# Designing a minibinder against a DUF2384 domain

The target is a DUF2384 domain-containing protein from Pseudomonadota. Its binding site is mostly helical, with an adjoining loop, and the binder is a 67-residue protein with two helices.

Target sequence: MAGQLQDVSIPHDVQERTALVTFIKIAEAWGLTTDQQIVLLGAPARSTFFKWKKEGGAIPSDTLERISHVFSIYKCLNILFPDPQRADQWIKRENKYWHGRSALDHMMKGRMADLIDVRRYLDAQRGG

Starting binder: MSEFEKFKARMLRMELDELDELRKKIRAARDDHSDDEKKREKYSIALEILEDFMKELKYAYDYIKSQ

The two are predicted to dock like this:
């Protein structure tokens, strides 16, 4: 469902800016480095990433889909963990499901499927 | 509206309702921690993020409904 949101027509440049701004806020809440943010977005060149932040620009549909999964992960965490400190810290906590690596470590592999894995894990924790 | 557009609108509305309920819970929790400024700040950041997300979904919902 979340992956369908970028297909709904509002002006494309408005959708791109809102999505990127919100992604940055989530990344800051999770304490992510710039390099980690770039990996989550599909490894754009650093100059492209900073241009998006400063001026906007055309964001690839793959990157917008990645952002939608990050939104869903953030939402699920705040449903599962009423304490916002625990919700924000969870992404870096060791997890037996990934053999002691964190969900963040798993996502740093950089594939779309790695983000989807974390989203689906959390959906299952909600009983979805 | 087409059947596909009706389905999309229903899914967006369900998502908006879920986010609104989460937003209300977080706001109530923030109000309950009036004397813990760091915790209140984290609640406020979460509210800001959720409201941004809801704004994006509402633009999409309104567009579909206007068709």
């Amino acid at each position: 469902m979340a992956g369908q949101l970028q297909d709904v027509s509002i002006p494309h440049d408005v959708q791109e800016r809102t999505a990127l701004v919100t992604f940055i806020k989530i990344a800051e809440a999770w304490g992510l480095t710039t390099d980690q943010q770039i990996v989550l977005l599909g490894a754009p060149a650093r100059s492209t990433f900073f241009k998006w932040k400063k001026e906007g620009g055309a964001i690839p549909s793959d990157t917008l889909e990645r952002i939608s999964h990050v939104f869903s992960i953030y939402k699920c965490l705040n449903i599962l963990f009423p304490d916002p400190q625990r919700a924000d810290q969870w992404i870096k906590r060791e997890n037996k499901y990934w053999h002691g690596r964190s969900a963040l470590d798993h996502m740093m592999k950089g594939r779309m499927a790695d983000l989807i894995d974390v989203r689906r894990y959390l959906d299952a924790q909600r009983g979805g | 509206m087409s059947e596909f557009e009706k389905f999309k609108a229903r899914m967006l509305r369900m998502e908006l309702d879920e986010l609104d309920e989460l937003r209300k819970k977080i706001r109530a929790a923030r109000d309950d921690h009036s004397d813990d400024e760091k915790k209140r700040e984290k609640y406020s950041i979460a509210l800001e993020i959720l409201e941004d997300f809801m704004k994006e979904l509402k633009y999409a919902y309104d567009y579909i409904k206007s068709q």

All structures and binding effects here are computed, not measured. Each trial mutates the parent sequence, the best binder so far.

## Trial 1: arginine in place of Lys25, tyrosine in place of Ile26, asparagine in place of Lys42

The binder's Lys25 has no steady contact, Ile26 grazes target Asn78, and Lys42 lies against target Pro84 and Gln85 while pairing with Asp88. What follows from replacing all three?

Prediction: Computed binding goes up greatly, and this becomes the parent sequence. Tyr26 hydrogen-bonds to target Asn78, backbone included, and packs against it and Pro84. Arg25 brushes target Ile79, and Asn42 gives up the salt bridge. Tyrosine's reach and hydroxyl plausibly help, though no mutation is tested alone.

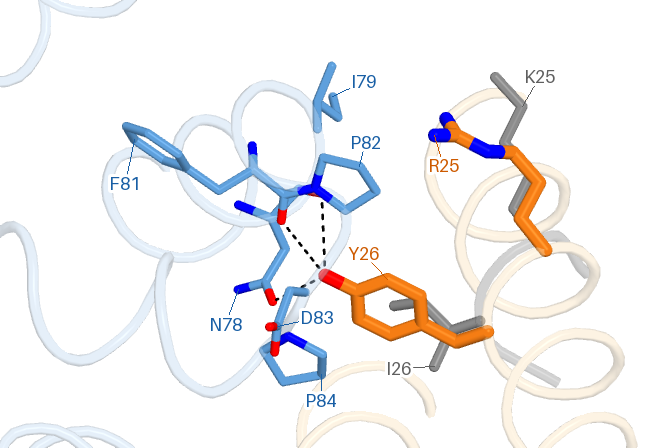
Tyrosine in place of Ile26 and arginine in place of Lys25 near target Asn78, Ile79 and Pro84, with old side chains gray, new ones orange and target residues blue. Throughout, dashed lines are the polar contacts of just the one model drawn; a bond that most other predictions lack is treated as absent in the text.

## Trial 2: lysine in place of Ile45, threonine in place of Lys58

Neither of these second-helix residues holds a steady target contact. Do they matter?

Prediction: The variant scores above the parent sequence and replaces it. Neither new residue engages the target, and small contact changes elsewhere do not explain the gain.

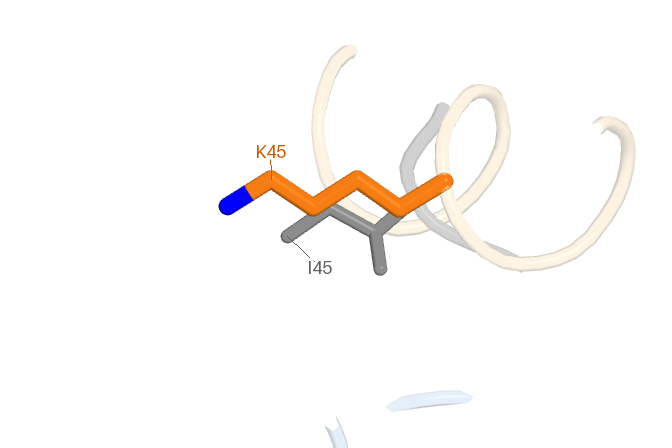
Lysine in place of Ile45, with no target residue close enough to draw.

## Trial 3: leucine in place of Lys8, glutamate in place of Asp32

Both first-helix residues lack a stable partner on the target. What does changing them do?

Prediction: Computed binding holds level, so the parent sequence stays. Leu8 reaches target Val8 without evident benefit, and Glu32 finds no partner.

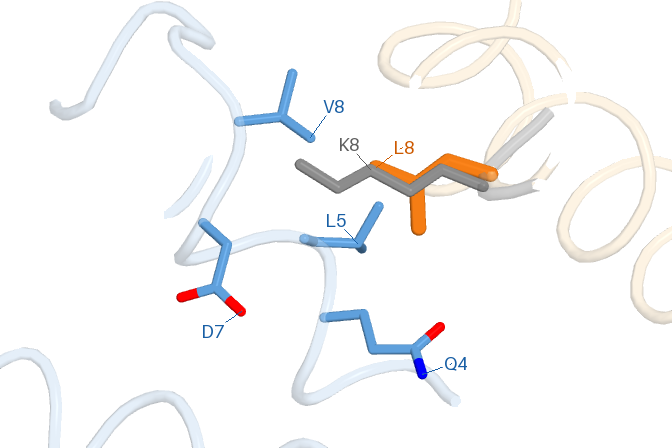
Leucine in place of Lys8 near target Leu5 and Val8.

## Trial 4: valine in place of Glu56, leucine in place of Tyr59

The binder's Glu56 rests on target Thr18 and Ala19, and Tyr59 on target Ile10. How do aliphatic side chains fare here?

Prediction: The pair is expected to enhance affinity and is carried forward. Val56 keeps the same neighbors, while Leu59 settles against target Gln15. Valine may suit the small, uncharged threonine and alanine better than a carboxylate does, but leucine could also contribute.

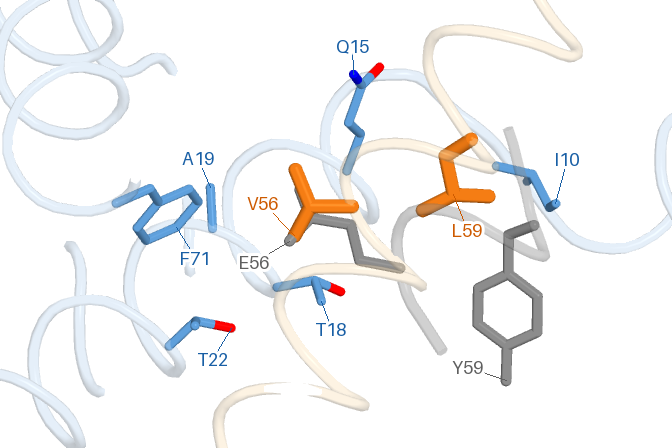
Valine in place of Glu56 and leucine in place of Tyr59 near target Gln15, Thr18 and Ala19.

## Trial 5: alanine in place of Leu22, leucine in place of Tyr43

The binder's Leu22 packs against target Asn78, and Tyr43 against target Pro84. What happens with smaller side chains?

Prediction: The predicted effect is negative, and both are dropped. Ala22 only skims Asn78, while Leu43 still meets Pro84. Thinner packing is a possible cause.

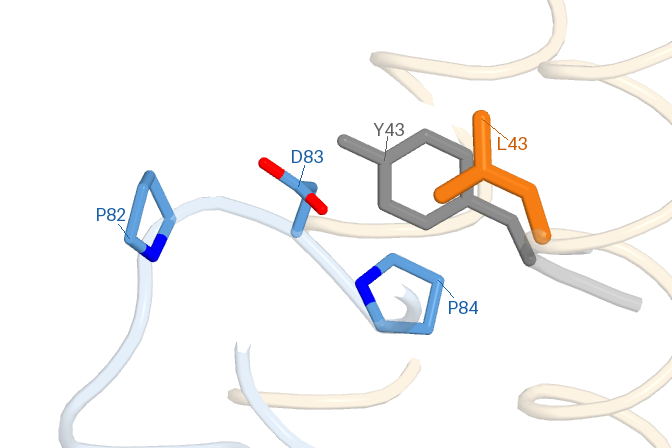
Leucine in place of Tyr43 beside target Asp83 and Pro84.

## Trial 6: tryptophan in place of Ile49, serine in place of Asp52

The binder's Ile49 nestles among target Lys25, Ile26 and Tyr74. Asp52 touches target Thr22 and forms a salt bridge with that lysine. How does the interface respond?

Prediction: Computed binding goes down sharply, and the parent sequence stands. The variant cannot be placed reliably on the target. Tryptophan may be too bulky, and serine cannot supply the charge pair.

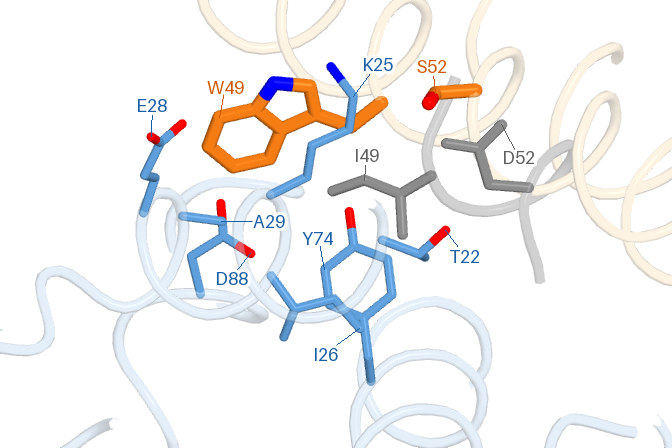
Tryptophan in place of Ile49 and serine in place of Asp52 near target Thr22, Lys25 and Tyr74.

## Trial 7: aspartate in place of Glu15, phenylalanine in place of Tyr43

The binder's Glu15 pairs with target Lys75, and Tyr43 leans on target Pro84. What comes of two conservative mutations?

Prediction: The variant scores far below the parent sequence and is discarded. Its binding position is uncertain, so contacts offer no explanation. The shorter acid, the missing hydroxyl or both could be responsible.

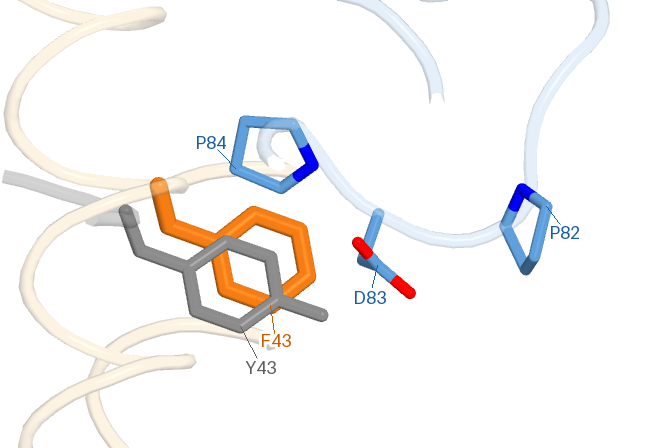
Phenylalanine in place of Tyr43, overlaid on the parent's pose near target Asp83 and Pro84.

## Trial 8: isoleucine in place of Leu19, phenylalanine in place of Tyr26, methionine in place of Ile49

The binder's Leu19 lies along target Lys75, Tyr26 hydrogen-bonds to target Asn78, and Ile49 contacts target Lys25, Ile26 and Tyr74. How does this nonpolar trio compare?

Prediction: It is expected to reduce affinity greatly and is not kept. Phe26 lacks the hydrogen bonds and leaves target Pro84, Ile19 scarcely reaches Lys75, and Met49 retains its neighbors. The lost hydroxyl is a reasonable suspect, though not an isolated one.

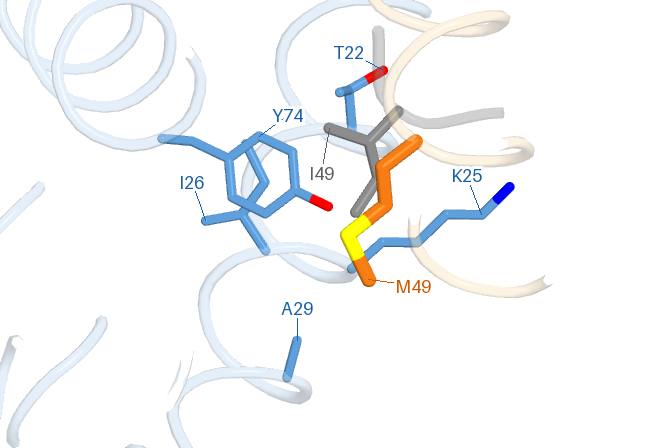
Methionine in place of Ile49 among target Lys25, Ile26 and Tyr74.

## Trial 9: serine in place of Tyr43, glutamate in place of Asp62, glutamine in place of Tyr63

Of these binder residues, only Tyr43 has a steady contact, with target Pro84. What do the polar replacements bring?

Prediction: The variant underperforms badly in silico and is set aside. Ser43 hardly meets Pro84, Glu62 has no partner, and Gln63 grazes target Gln15. The binder's Ala46 also leaves Pro84, suggesting that poorer coverage of this proline contributes.

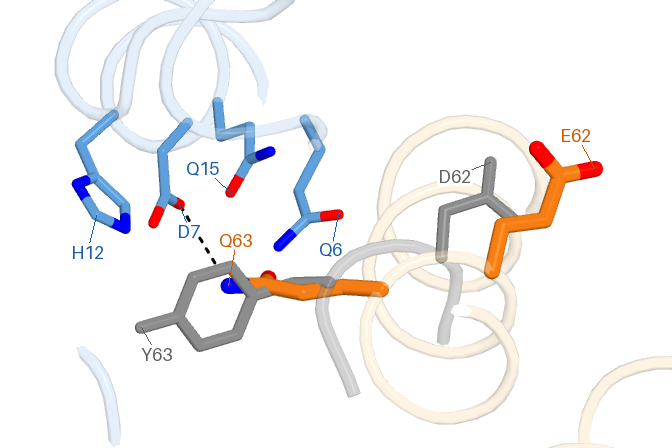
Glutamine in place of Tyr63 and glutamate in place of Asp62 near target His12 and Gln15.

## Trial 10: tyrosine in place of Leu19, histidine in place of Leu59

These binder leucines rest on target Lys75 and Gln15, respectively. What happens when rings take over?

Prediction: The predicted effect is strongly negative, so both leucines remain. Tyr19 still packs against Lys75, but His59 has no lasting contact. That loss, or an awkward fit for tyrosine, may be the cause.

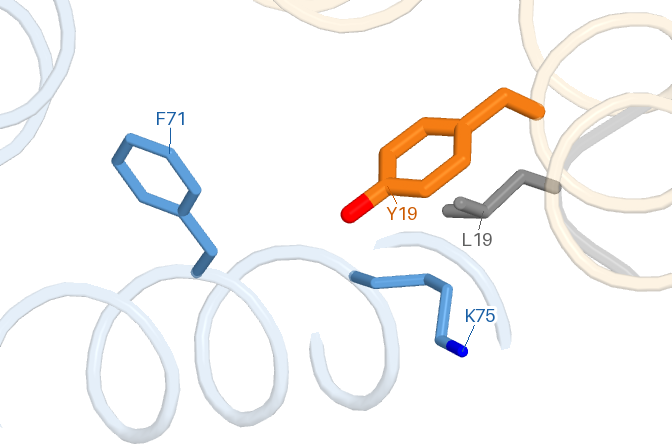
Tyrosine in place of Leu19 near target Phe71 and Lys75.

## Trial 11: aspartate in place of Glu48, methionine in place of Phe53

The binder's Glu48 packs and forms a salt bridge with target Lys25, while Phe53 meets target Phe71. What do a shorter acid and a flexible chain do?

Prediction: The variant outperforms the parent sequence in silico and succeeds it. Asp48 keeps the salt bridge, and Met53 touches both target Phe71 and Tyr74. Methionine may adapt better to the two rings, although its share of the gain is unknown.

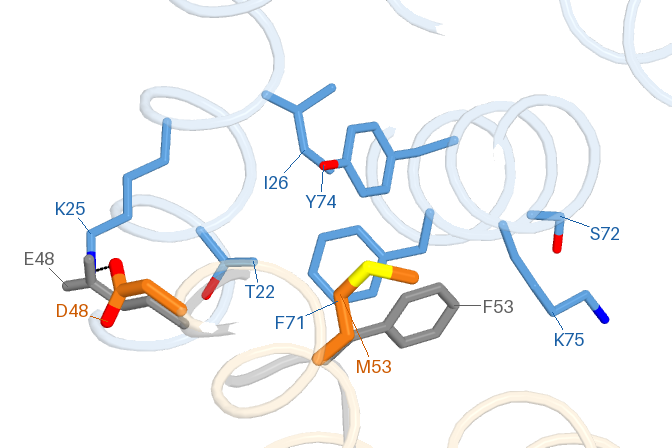
Methionine in place of Phe53 and aspartate in place of Glu48 near target Lys25, Phe71 and Tyr74.

## Trial 12: aspartate in place of Met11, glycine in place of Asp35

Neither Met11, in the binder's first helix, nor Asp35, in its loop, engages the target steadily. Does the swap register?

Prediction: Computed binding is essentially unchanged, and the parent sequence stays. Both positions remain without partners, and new contacts at the binder's N-terminus bring no net gain.

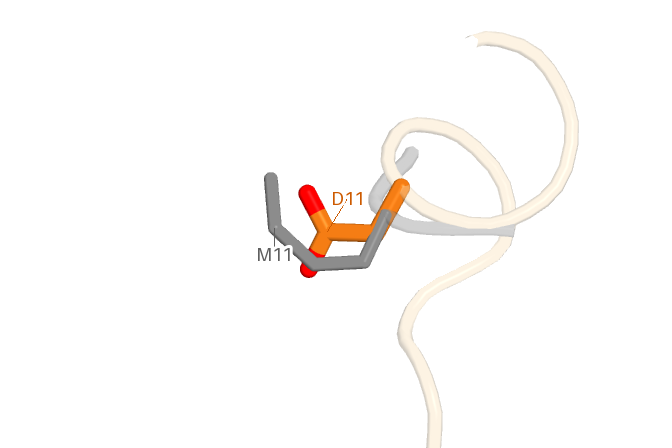
Aspartate in place of Met11, with no target residue near enough to show.

## Trial 13: aspartate in place of Glu15, isoleucine in place of Leu22, threonine in place of Ile64

The binder's Glu15 pairs with target Lys75, Leu22 now covers target Asn78 and Ile79, and Ile64 has no steady contact. Where does this combination land?

Prediction: It scores below the parent sequence and is dropped. The binder shifts, Asp15 loses the salt bridge, and Tyr26 loses its bond to the target Asn78 backbone. Ile22 keeps both neighbors, and Thr64 has none. The shift may be costly, but its source is unclear.

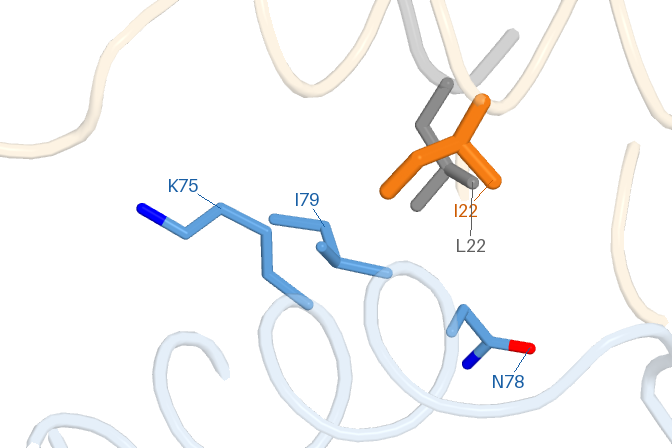
Isoleucine in place of Leu22 near target Asn78 and Ile79.

## Trial 14: arginine in place of Phe4, aspartate in place of Glu15

The binder's Phe4 has no regular partner, while Glu15 has target Lys75. How does aspartate fare in this company?

Prediction: The predicted effect is neutral, and neither mutation is adopted. Arg4 makes no steady contact, and Asp15 keeps the salt bridge. Aspartate alone therefore seems unlikely to explain trials 7 and 13.

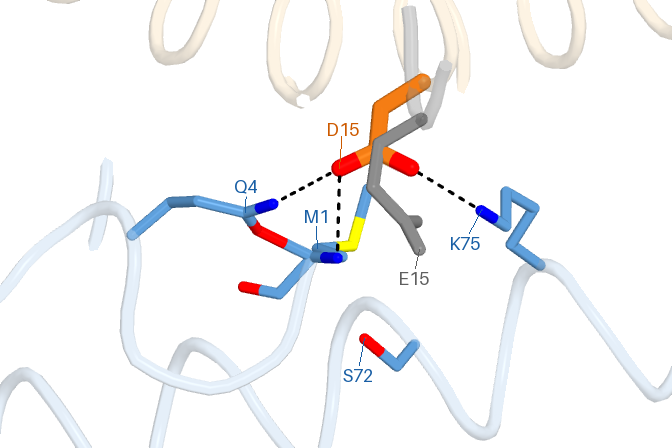
Aspartate in place of Glu15 near target Ser72 and Lys75.

## Trial 15: isoleucine in place of Leu22 and of Leu50

The binder's Leu22 sits on target Asn78 and Ile79, and Leu50 on target Tyr74. Does moving the branch point matter?

Prediction: The variant scores level with the parent sequence, which is retained. Ile22 adds target Lys75, while Ile50 nearly loses Tyr74. Tyr26 again loses its bond to the target backbone, as the binder's Arg25 gains one to target Pro82. These changes may cancel.

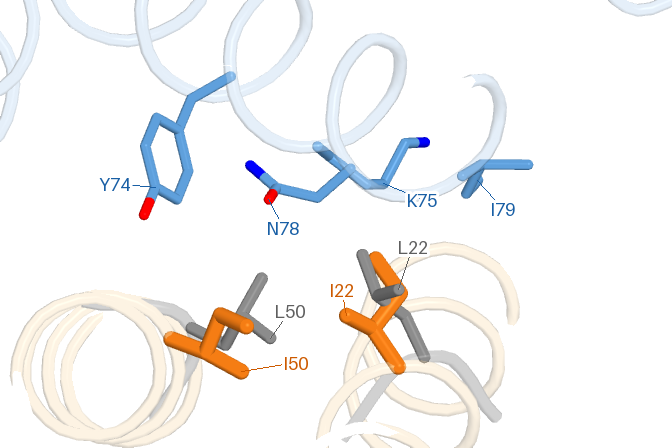
Isoleucine in place of Leu22 and Leu50 near target Tyr74, Asn78 and Ile79.

## Trial 16: glutamine in place of Ile49, phenylalanine in place of Leu59, valine in place of Tyr63

The binder's Ile49 packs among target Lys25, Ile26 and Tyr74, Leu59 meets target Gln15, and Tyr63 has no steady contact. What is the combined effect?

Prediction: Computed binding goes down steeply, and the variant is rejected. Gln49 hydrogen-bonds to the target Lys25 backbone but leaves Ile26, while Phe59 adds target Pro11 and His12. The binder shifts, and its Asp48 salt bridge breaks. The new contacts probably cannot repay these losses.

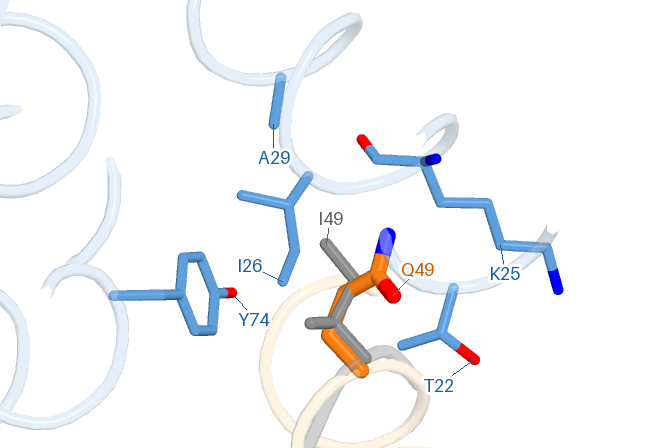
Glutamine in place of Ile49 among target Lys25, Ile26 and Tyr74.

## What this target wants from a binder

The best design comes from trial 11 and carries the mutations of trials 1, 2, 4 and 11. Its computed binding is far above the starting binder's, with a confidently modelled interface.

Final binder: MSEFEKFKARMLRMELDELDELRKRYRAARDDHSDDEKKRENYSKALDILEDMMKVLTLAYDYIKSQ

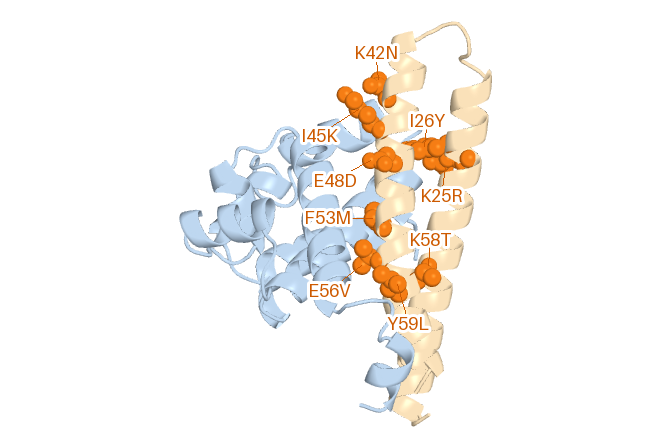
The final complex, with the target pale blue, the binder pale orange and side chains that differ from the start as orange spheres.

The predictions favor a nonpolar center: binder Ile49, Leu50 and Met53 against the target's Ile26, Phe71 and Tyr74 patch, extended by Val56 on target Thr18 and Ala19 and Leu59 on target Gln15. Binder Leu19 and Leu22 add aliphatic cover over target Lys75, Asn78 and Ile79.

They also favor tyrosines at binder positions 26 and 43, both on target Pro84, with Tyr26 hydrogen-bonding to target Asn78. Acids complete the interface: binder Asp48 and Asp52 pair with target Lys25, Glu15 with target Lys75, and Glu18 with target Lys75 and Arg126.

The predictions disfavor variants that replace either tyrosine, Leu19 or Ile49, shrink Leu22 to alanine, remove the charge at 52, or exchange Leu59 for a ring. Each of these comes with other mutations, so the individual blame remains an inference.